An aspartate on a helix of the target, met by both the CDR3 and the framework of the starting nanobody, was the most distinctive residue of the site. The target was a PBECR2 nuclease fold domain-containing protein from Vibrionaceae. All structures and outcomes here were computed, and none was measured.

Target sequence: MISEVKGQRNWQDYGLKDLREINQDLHLPFPKELKKAESIEDAIALVAEVFSLLPDDDFVAIDCCIGQLIVQRNNIEHIVEKRNDARERYAPHALATIKNPFEVWEVMYEKEERRYAFIGLFAQKRQMLVIVSIQKDNVLWNFMHTDKKRLNKHRHGQLIYPTAEKQKAANE

Starting nanobody (VHH): EVQLVESGGGLVQAGESLRLSCAASGSLSSFYYMGWYRQPPGKQREGVAAINSGGSTLYAESVKGRFAISKANAKNTVYLQMNSLRPEDTAVYYCKVVDGLRAYWGQGTQVTVSS

Modelled complex:
Amino acid sequence: MISEVKGQRNWQDYGLKDLREINQDLHLPFPKELKKAESIEDAIALVAEVFSLLPDDDFVAIDCCIGQLIVQRNNIEHIVEKRNDARERYAPHALATIKNPFEVWEVMYEKEERRYAFIGLFAQKRQMLVIVSIQKDNVLWNFMHTDKKRLNKHRHGQLIYPTAEKQKAANE
Amino acid sequence: EVQLVESGGGLVQAGESLRLSCAASGSLSSFYYMGWYRQPPGKQREGVAAINSGGSTLYAESVKGRFAISKANAKNTVYLQMNSLRPEDTAVYYCKVVDGLRAYWGQGTQVTVSS
Repeated sequence: MISEVKGQRNWQDYGLKDLREINQDLHLPFPKELKKAESIEDAIALVAEVFSLLPDDDFVAIDCCIGQLIVQRNNIEHIVEKRNDARERYAPHALATIKNPFEVWEVMYEKEERRYAFIGLFAQKRQMLVIVSIQKDNVLWNFMHTDKKRLNKHRHGQLIYPTAEKQKAANE
Repeated sequence: EVQLVESGGGLVQAGESLRLSCAASGSLSSFYYMGWYRQPPGKQREGVAAINSGGSTLYAESVKGRFAISKANAKNTVYLQMNSLRPEDTAVYYCKVVDGLRAYWGQGTQVTVSS
């Protein structure tokens, strides 16, 4: 229920390109979206399977550029509860984004909360936003498929990956 | 600047195996990925497999279980082991490296699978 703090240094302030201008060669070519699950229970199971969260386990740890990201079973339901969104279709994209992000931002939220925003670019219509709660020890908080215009709005705060140094070299 | 050298393509019979290799010269950061793409005759280039600096792999569904991507520690070299080849695997295969906001491509190597 908390929102991102407005006015944080954003991608334009860093001299970065609009995502709609990013070379297609920097997009991941797979995975493809899955079919919509028939029930919320099936959606939860599908997401857990994609993240290799075993039925008897409460969590699984995933190595990535921030260290370990934790996927907790009890957090999956709220990600997939809006059945019209059918976010489970994009669970493979969330995993791919965690492992091969285009960018990672540390974003300030209301009440001084901080989260990572992982930006995933794919060679398809929908792109990926993955949100990680820092205060809860790097727990996967949410993921959502979205378009590049909306995704740009999440590119603010502190750029964690790639570092500003590498961003400048890439634009030279 | 990264330069890529590919090798290992050729003509084989269906059911046989090939191993492609791609050596990256130059400096790579601690977080990058390397992968293989292919362009079948008359079709657009498509992704085949990728491996990140930490060893995690991704595959196109059409090659899962038949192809294996791997990397050699310390040599910045990626391999694609292609088993149980089929005529539809016929394509020019390209190595790709993405490091930060830069993408580098190899020259391509032809793989032809005859029935």

Numbering runs sequentially along each chain, without an antibody scheme, and residues belong to the binder unless marked as the target's. At the start, K96, A103 and W105 surrounded that aspartate, target D25. Y33, Y37 and L58 covered the target's L28–F30 loop, N52 and S56 met target K99, and F31 and S29 reached target Y161 and K166, respectively. Each trial mutated the template, meaning the best design so far.

## Trial 1: F31G/L58I

F31G/L58I was predicted to be deleterious. In CDR1, F31 had rested against target C65, P101 and Y161, while L58 in CDR2 touched target F30 and A96. Removing the ring may have cost hydrophobic contact, but the variant could not be placed reliably, and neither mutation was isolated.

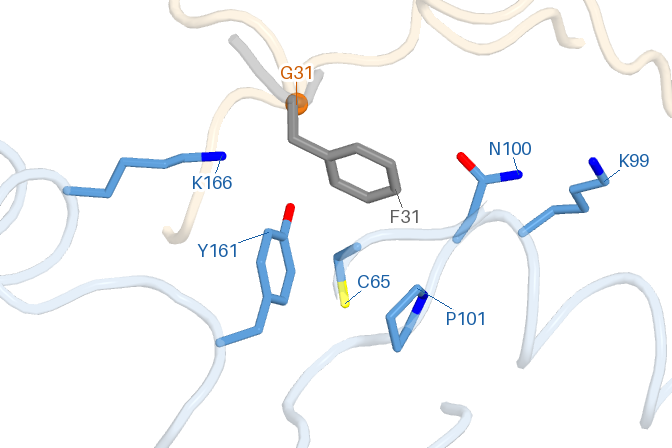
F31G near target C65, P101 and Y161, with the old side chain in gray, the new in orange and target residues in blue. Dashes in these pictures mark polar contacts in a single prediction; only those that persist from model to model count as bonds in the text.

## Trial 2: F31N/T57A

The predicted effect of F31N/T57A was negative. T57 had no stable contact, and the variant's placement was uncertain. A small polar amide was plausibly a poor substitute for the F31 ring, although T57A may have contributed.

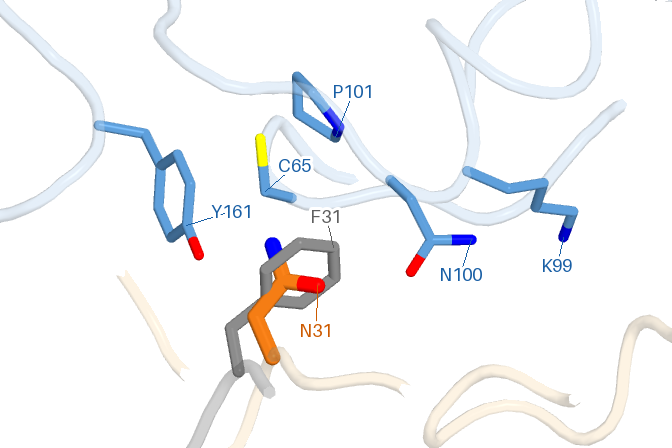
F31N beside target C65, P101 and Y161.

## Trial 3: S29T/Y59F

S29T/Y59F was predicted to weaken binding. S29 had hydrogen-bonded to target K166, and Y59 had only grazed target F30. With no dependable model of the variant, the added methyl and the lost hydroxyl could not be judged separately.

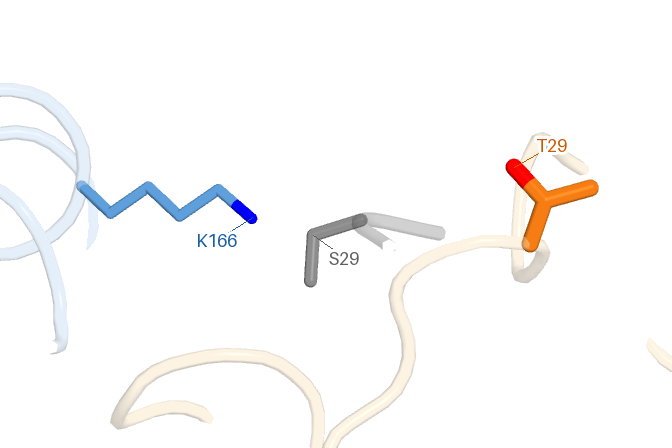
S29T near target K166, with the variant laid onto the template's pose.

## Trial 4: N52H/R102Y

N52H/R102Y was predicted to destabilize the complex. N52 had hydrogen-bonded to the backbone of target K99, and R102 to that of target A169. Rigid rings might not have reproduced those bonds, but the new geometry remained unresolved.

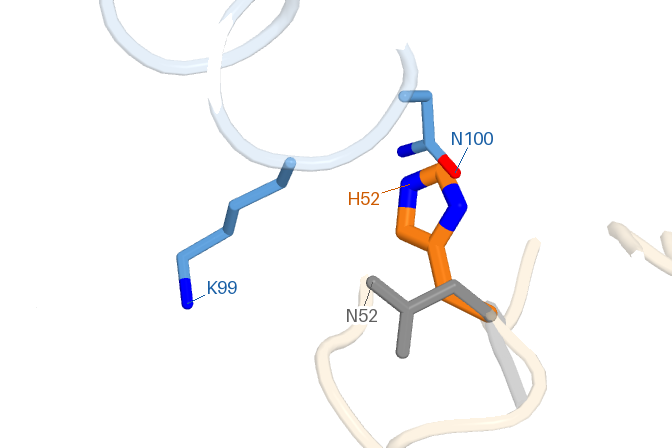
N52H near target K99 and N100, with the variant laid onto the template's pose.

## Trial 5: S29T/Y33W

S29T/Y33W was predicted to be beneficial and became the template. T29 let go of target K166, while W33 kept the tyrosine's contact with target L28. Elsewhere in CDR1, F31 left target C65 and Y161, and Y32 gained hydrogen bonds to the backbone of target P101 and F102. The larger indole may have repositioned the loop, though the gain belonged to the pair.

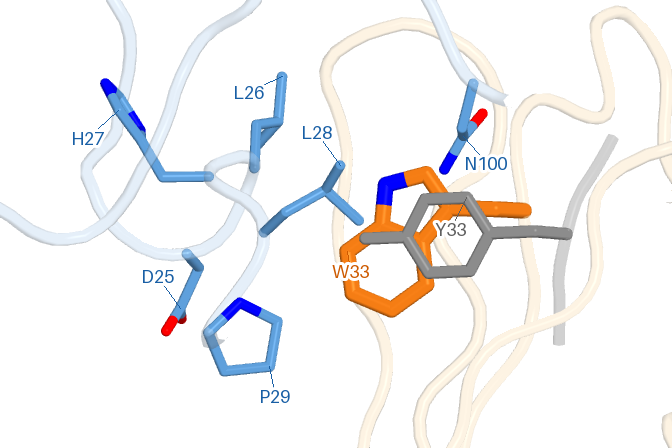
Y33W beside target L28, P29 and N100.

## Trial 6: S56R/L101I

For S56R/L101I, the predicted effect was strongly negative. S56 had lain against target K99, and L101 in CDR3 against target A170. Arginine beside a lysine could have brought repulsion, and isoleucine's branching could have disturbed CDR3, but no reliable pose supported either idea.

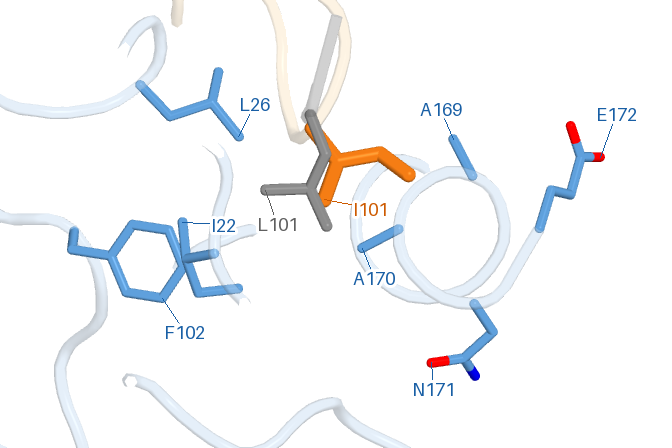
L101I among target L26, F102 and A170.

## Trial 7: L58F/K96Y

L58F/K96Y was predicted to weaken binding greatly. L58 had fitted against target L28, F30 and A96, while K96 formed a salt bridge with target D25 and hydrogen-bonded to its backbone. Tyrosine removed that positive charge and phenylalanine added bulk. Either might explain why the variant found no convincing placement.

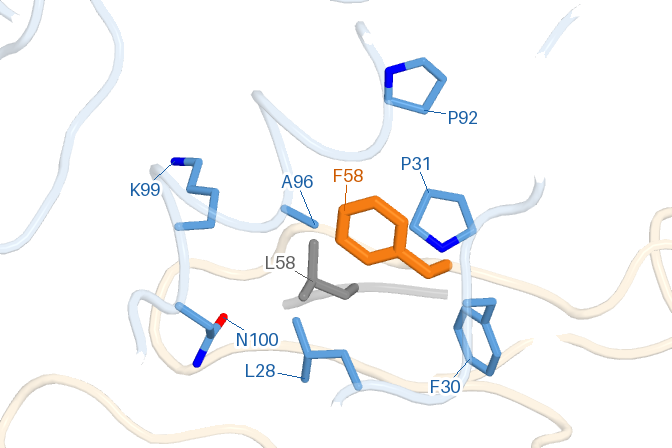
L58F near target L28, F30 and A96.

## Trial 8: K96R

K96R alone was predicted to be highly deleterious. Arginine preserved the charge facing target D25, yet the complex could no longer be modelled with confidence. This suggested that lysine's length and compact tip mattered for reaching both the aspartate's side chain and its backbone.

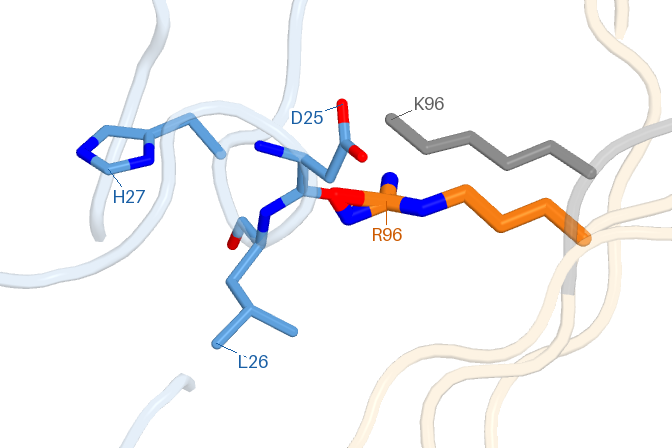
K96R beside target D25, L26 and H27.

## Trial 9: Y32R

Y32R was predicted to strengthen binding and was carried forward. Arginine kept the packing and backbone hydrogen bond at target F102 but gave up those at target P101. Meanwhile, L101 moved from target A170 to target K17, and W105 settled against target D25 as K96 lost its salt bridge. A flexible hydrogen-bond donor may have suited this exposed backbone, although the mixed contact changes gave no clear cause.

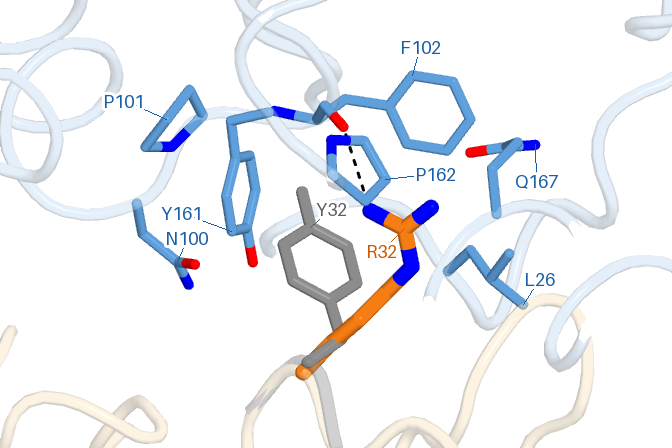
Y32R near target P101, F102 and Y161.

## Trial 10: S30D

On this template, S30D had a negative predicted effect. The CDR1 serine had hydrogen-bonded to the backbone of target K166 and touched target A170, whereas aspartate found no lasting partner. L58 also lost target L28 and K99. These losses apparently outweighed gains such as a bond from R32 to the backbone of target P101.

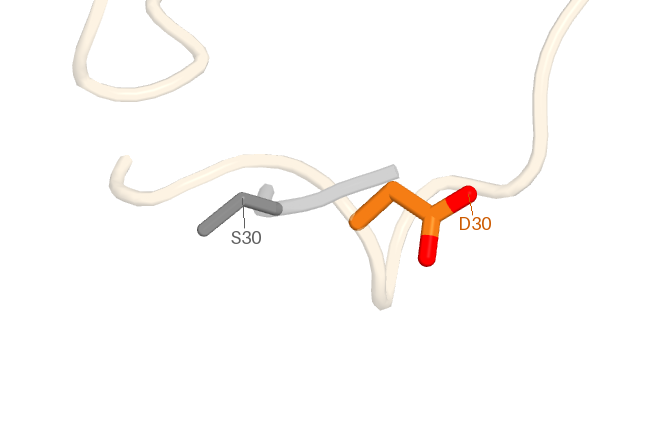
S30D with the old binder laid onto the new pose and no target residue close enough to draw.

## Trial 11: R32A

R32A was predicted to destabilize the complex severely. Alanine lost the hydrogen bond and packing at target F102 and merely brushed target N100. Position 32 therefore seemed to need a long side chain to reach the target's strand.

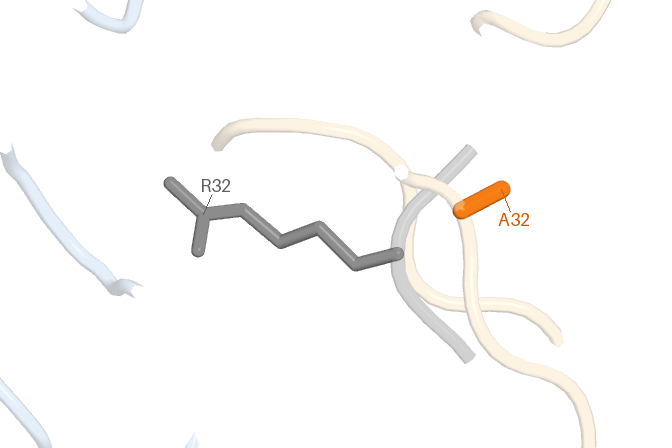
R32A with the old binder laid onto the new pose and no target residue within drawing range.

## Trial 12: S30V/L101V

The predicted effect of S30V/L101V was large and negative. V30 lost the serine's bond to target K166, and V101 met target A170 instead of target K17, L26 and F102. Valine was perhaps too short for that largely hydrophobic patch, though either mutation could have dominated.

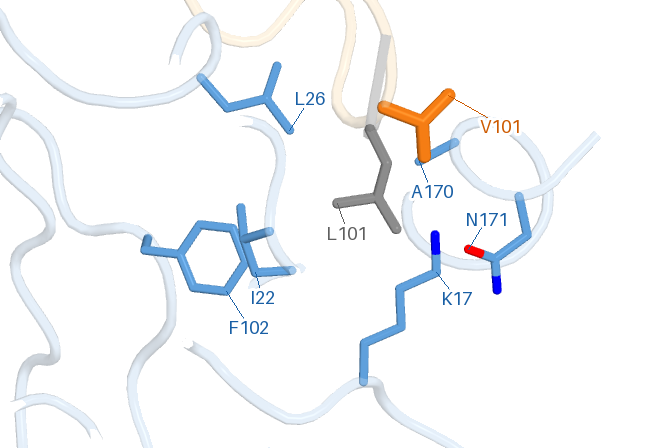
L101V among target K17, L26, F102 and A170.

## Trial 13: R102H

R102H was predicted to weaken binding. Arginine had skimmed target L26 and E172, and histidine was similarly peripheral, near target L26 and A170. The cost may have been indirect, since L58 lost target K99 and L101 lost target K17.

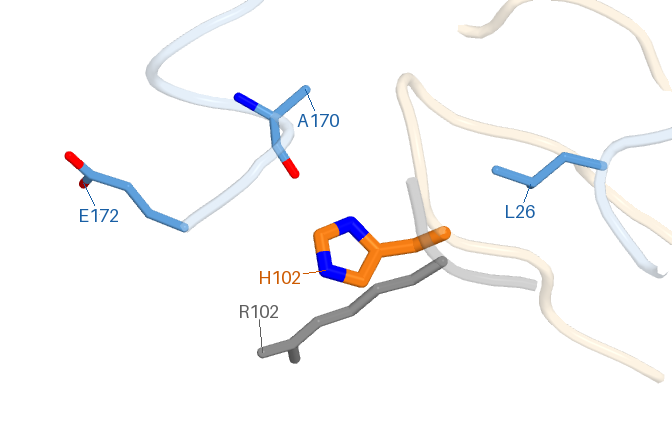
R102H near target L26, A170 and E172.

## Trial 14: N52T/G100S

N52T/G100S was predicted to be deleterious. T52 exchanged the bond to the backbone of target K99 for packing against target N100, while position 100 stayed marginal. K96 regained its salt bridge, but R32 lost its hydrogen bond to target F102, which may have mattered more.

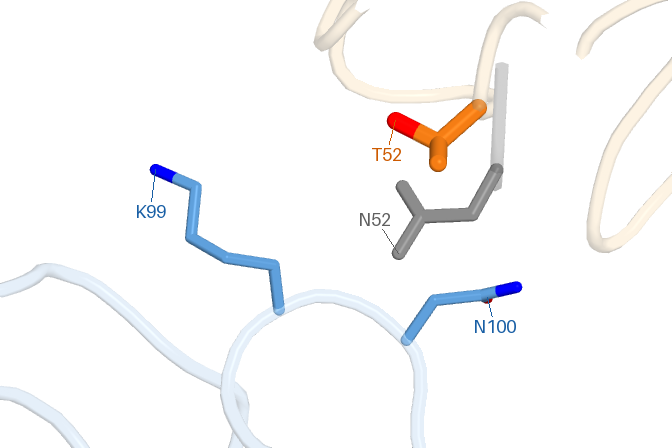
N52T beside target K99 and N100.

## Trial 15: N52I/R102K

N52I/R102K was predicted to stabilize the complex and became the template. I52 gave up the asparagine's hydrogen bond and lay against target K99 and N100, while K102 bonded to the backbone of target E172. R32 gained a bond to target P101, and S56 one to target K99. Nonpolar packing at position 52 thus seemed acceptable, but neither mutation could take sole credit.

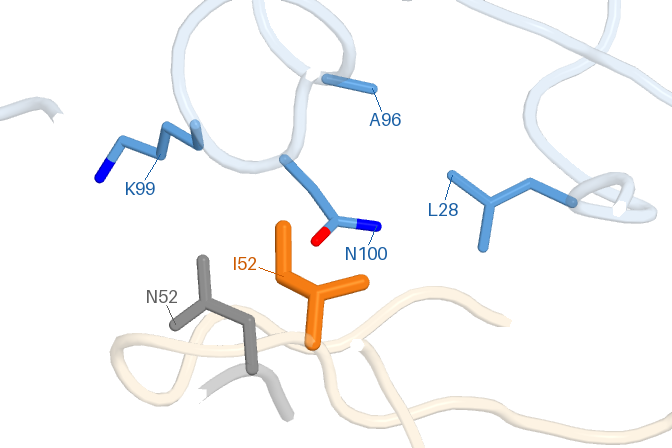
N52I near target L28, K99 and N100.

## Trial 16: S30D/A50V

The predicted effect of S30D/A50V was positive, and both mutations were kept. S30 had by then become marginal, whereas D30 formed a salt bridge with target K166 and a hydrogen bond to target Y161. In CDR2, V50 filled in against target P29 and F30, where alanine had hardly reached. Because S30D alone had been unfavorable earlier, its value probably depended on V50 or the changed template.

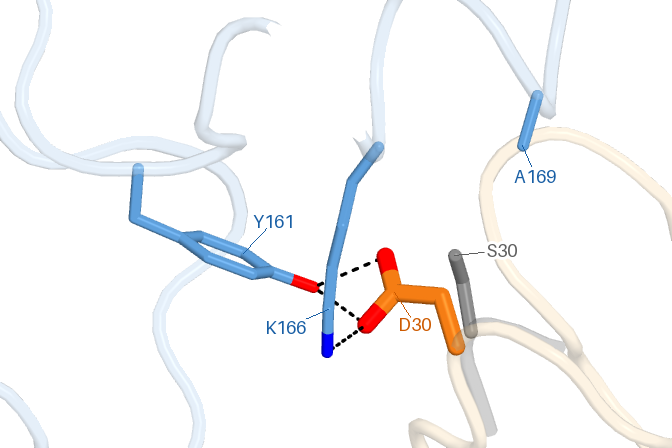
S30D beside target Y161, K166 and A169.

## Trial 17: S53N/L58Q

S53N/L58Q was predicted to be neutral, leaving the template unchanged. Position 53 remained at the fringe near target K99, and Q58 leaned on target F30 as leucine had. Glutamine's methylene groups may have sufficed for that contact.

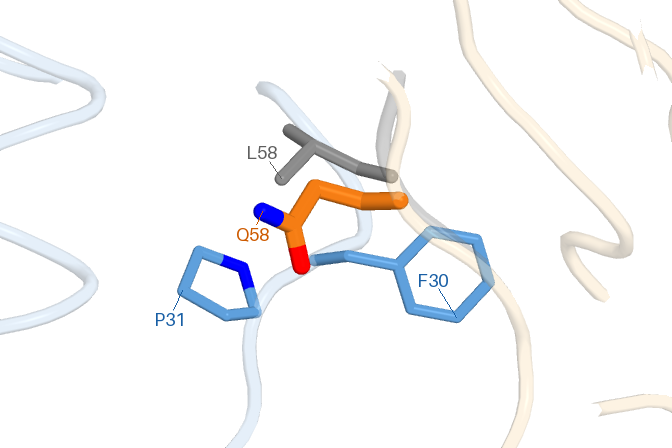
L58Q beside target F30 and P31.

## The final design

The best design came from trial 16 and carried S29T/S30D/Y32R/Y33W/A50V/N52I/R102K. Together, these mutations were predicted to strengthen binding greatly over the start, and the interface was modelled with confidence.

Final sequence: EVQLVESGGGLVQAGESLRLSCAASGSLTDFRWMGWYRQPPGKQREGVAVIISGGSTLYAESVKGRFAISKANAKNTVYLQMNSLRPEDTAVYYCKVVDGLKAYWGQGTQVTVSS

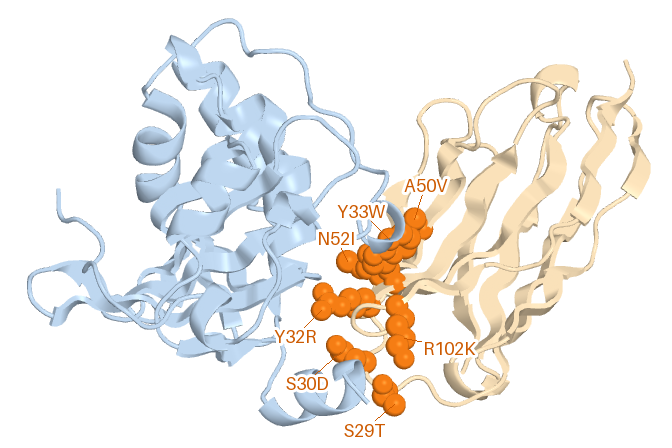
The final complex, with the target in pale blue, the binder in pale orange and side chains that differ from the start as orange spheres.

## What the target wants

The predictions favored lysine at position 96, supported by A103 and W105, around target D25. They also favored a long hydrogen-bond donor at position 32 against the backbone of target P101 and F102, with arginine the best of those tried. Single mutations backed both preferences.

Evidence elsewhere came mostly from paired mutations. The favored design covered the target's L28–F30 loop with the hydrophobic faces of W33, Y37, V50 and L58, although glutamine was tolerated at position 58. It placed I52 and a small polar S56 at target K99, and leucine at position 101 against target L26 and F102. Aspartate at position 30 was favored only in a design where it reached target Y161 and K166.

The predictions argued most directly against replacing K96, even with arginine, truncating R32 or placing histidine at position 102. Pairs that removed the F31 ring, put arginine at position 56 or put a β-branched residue at position 101 were also disfavored.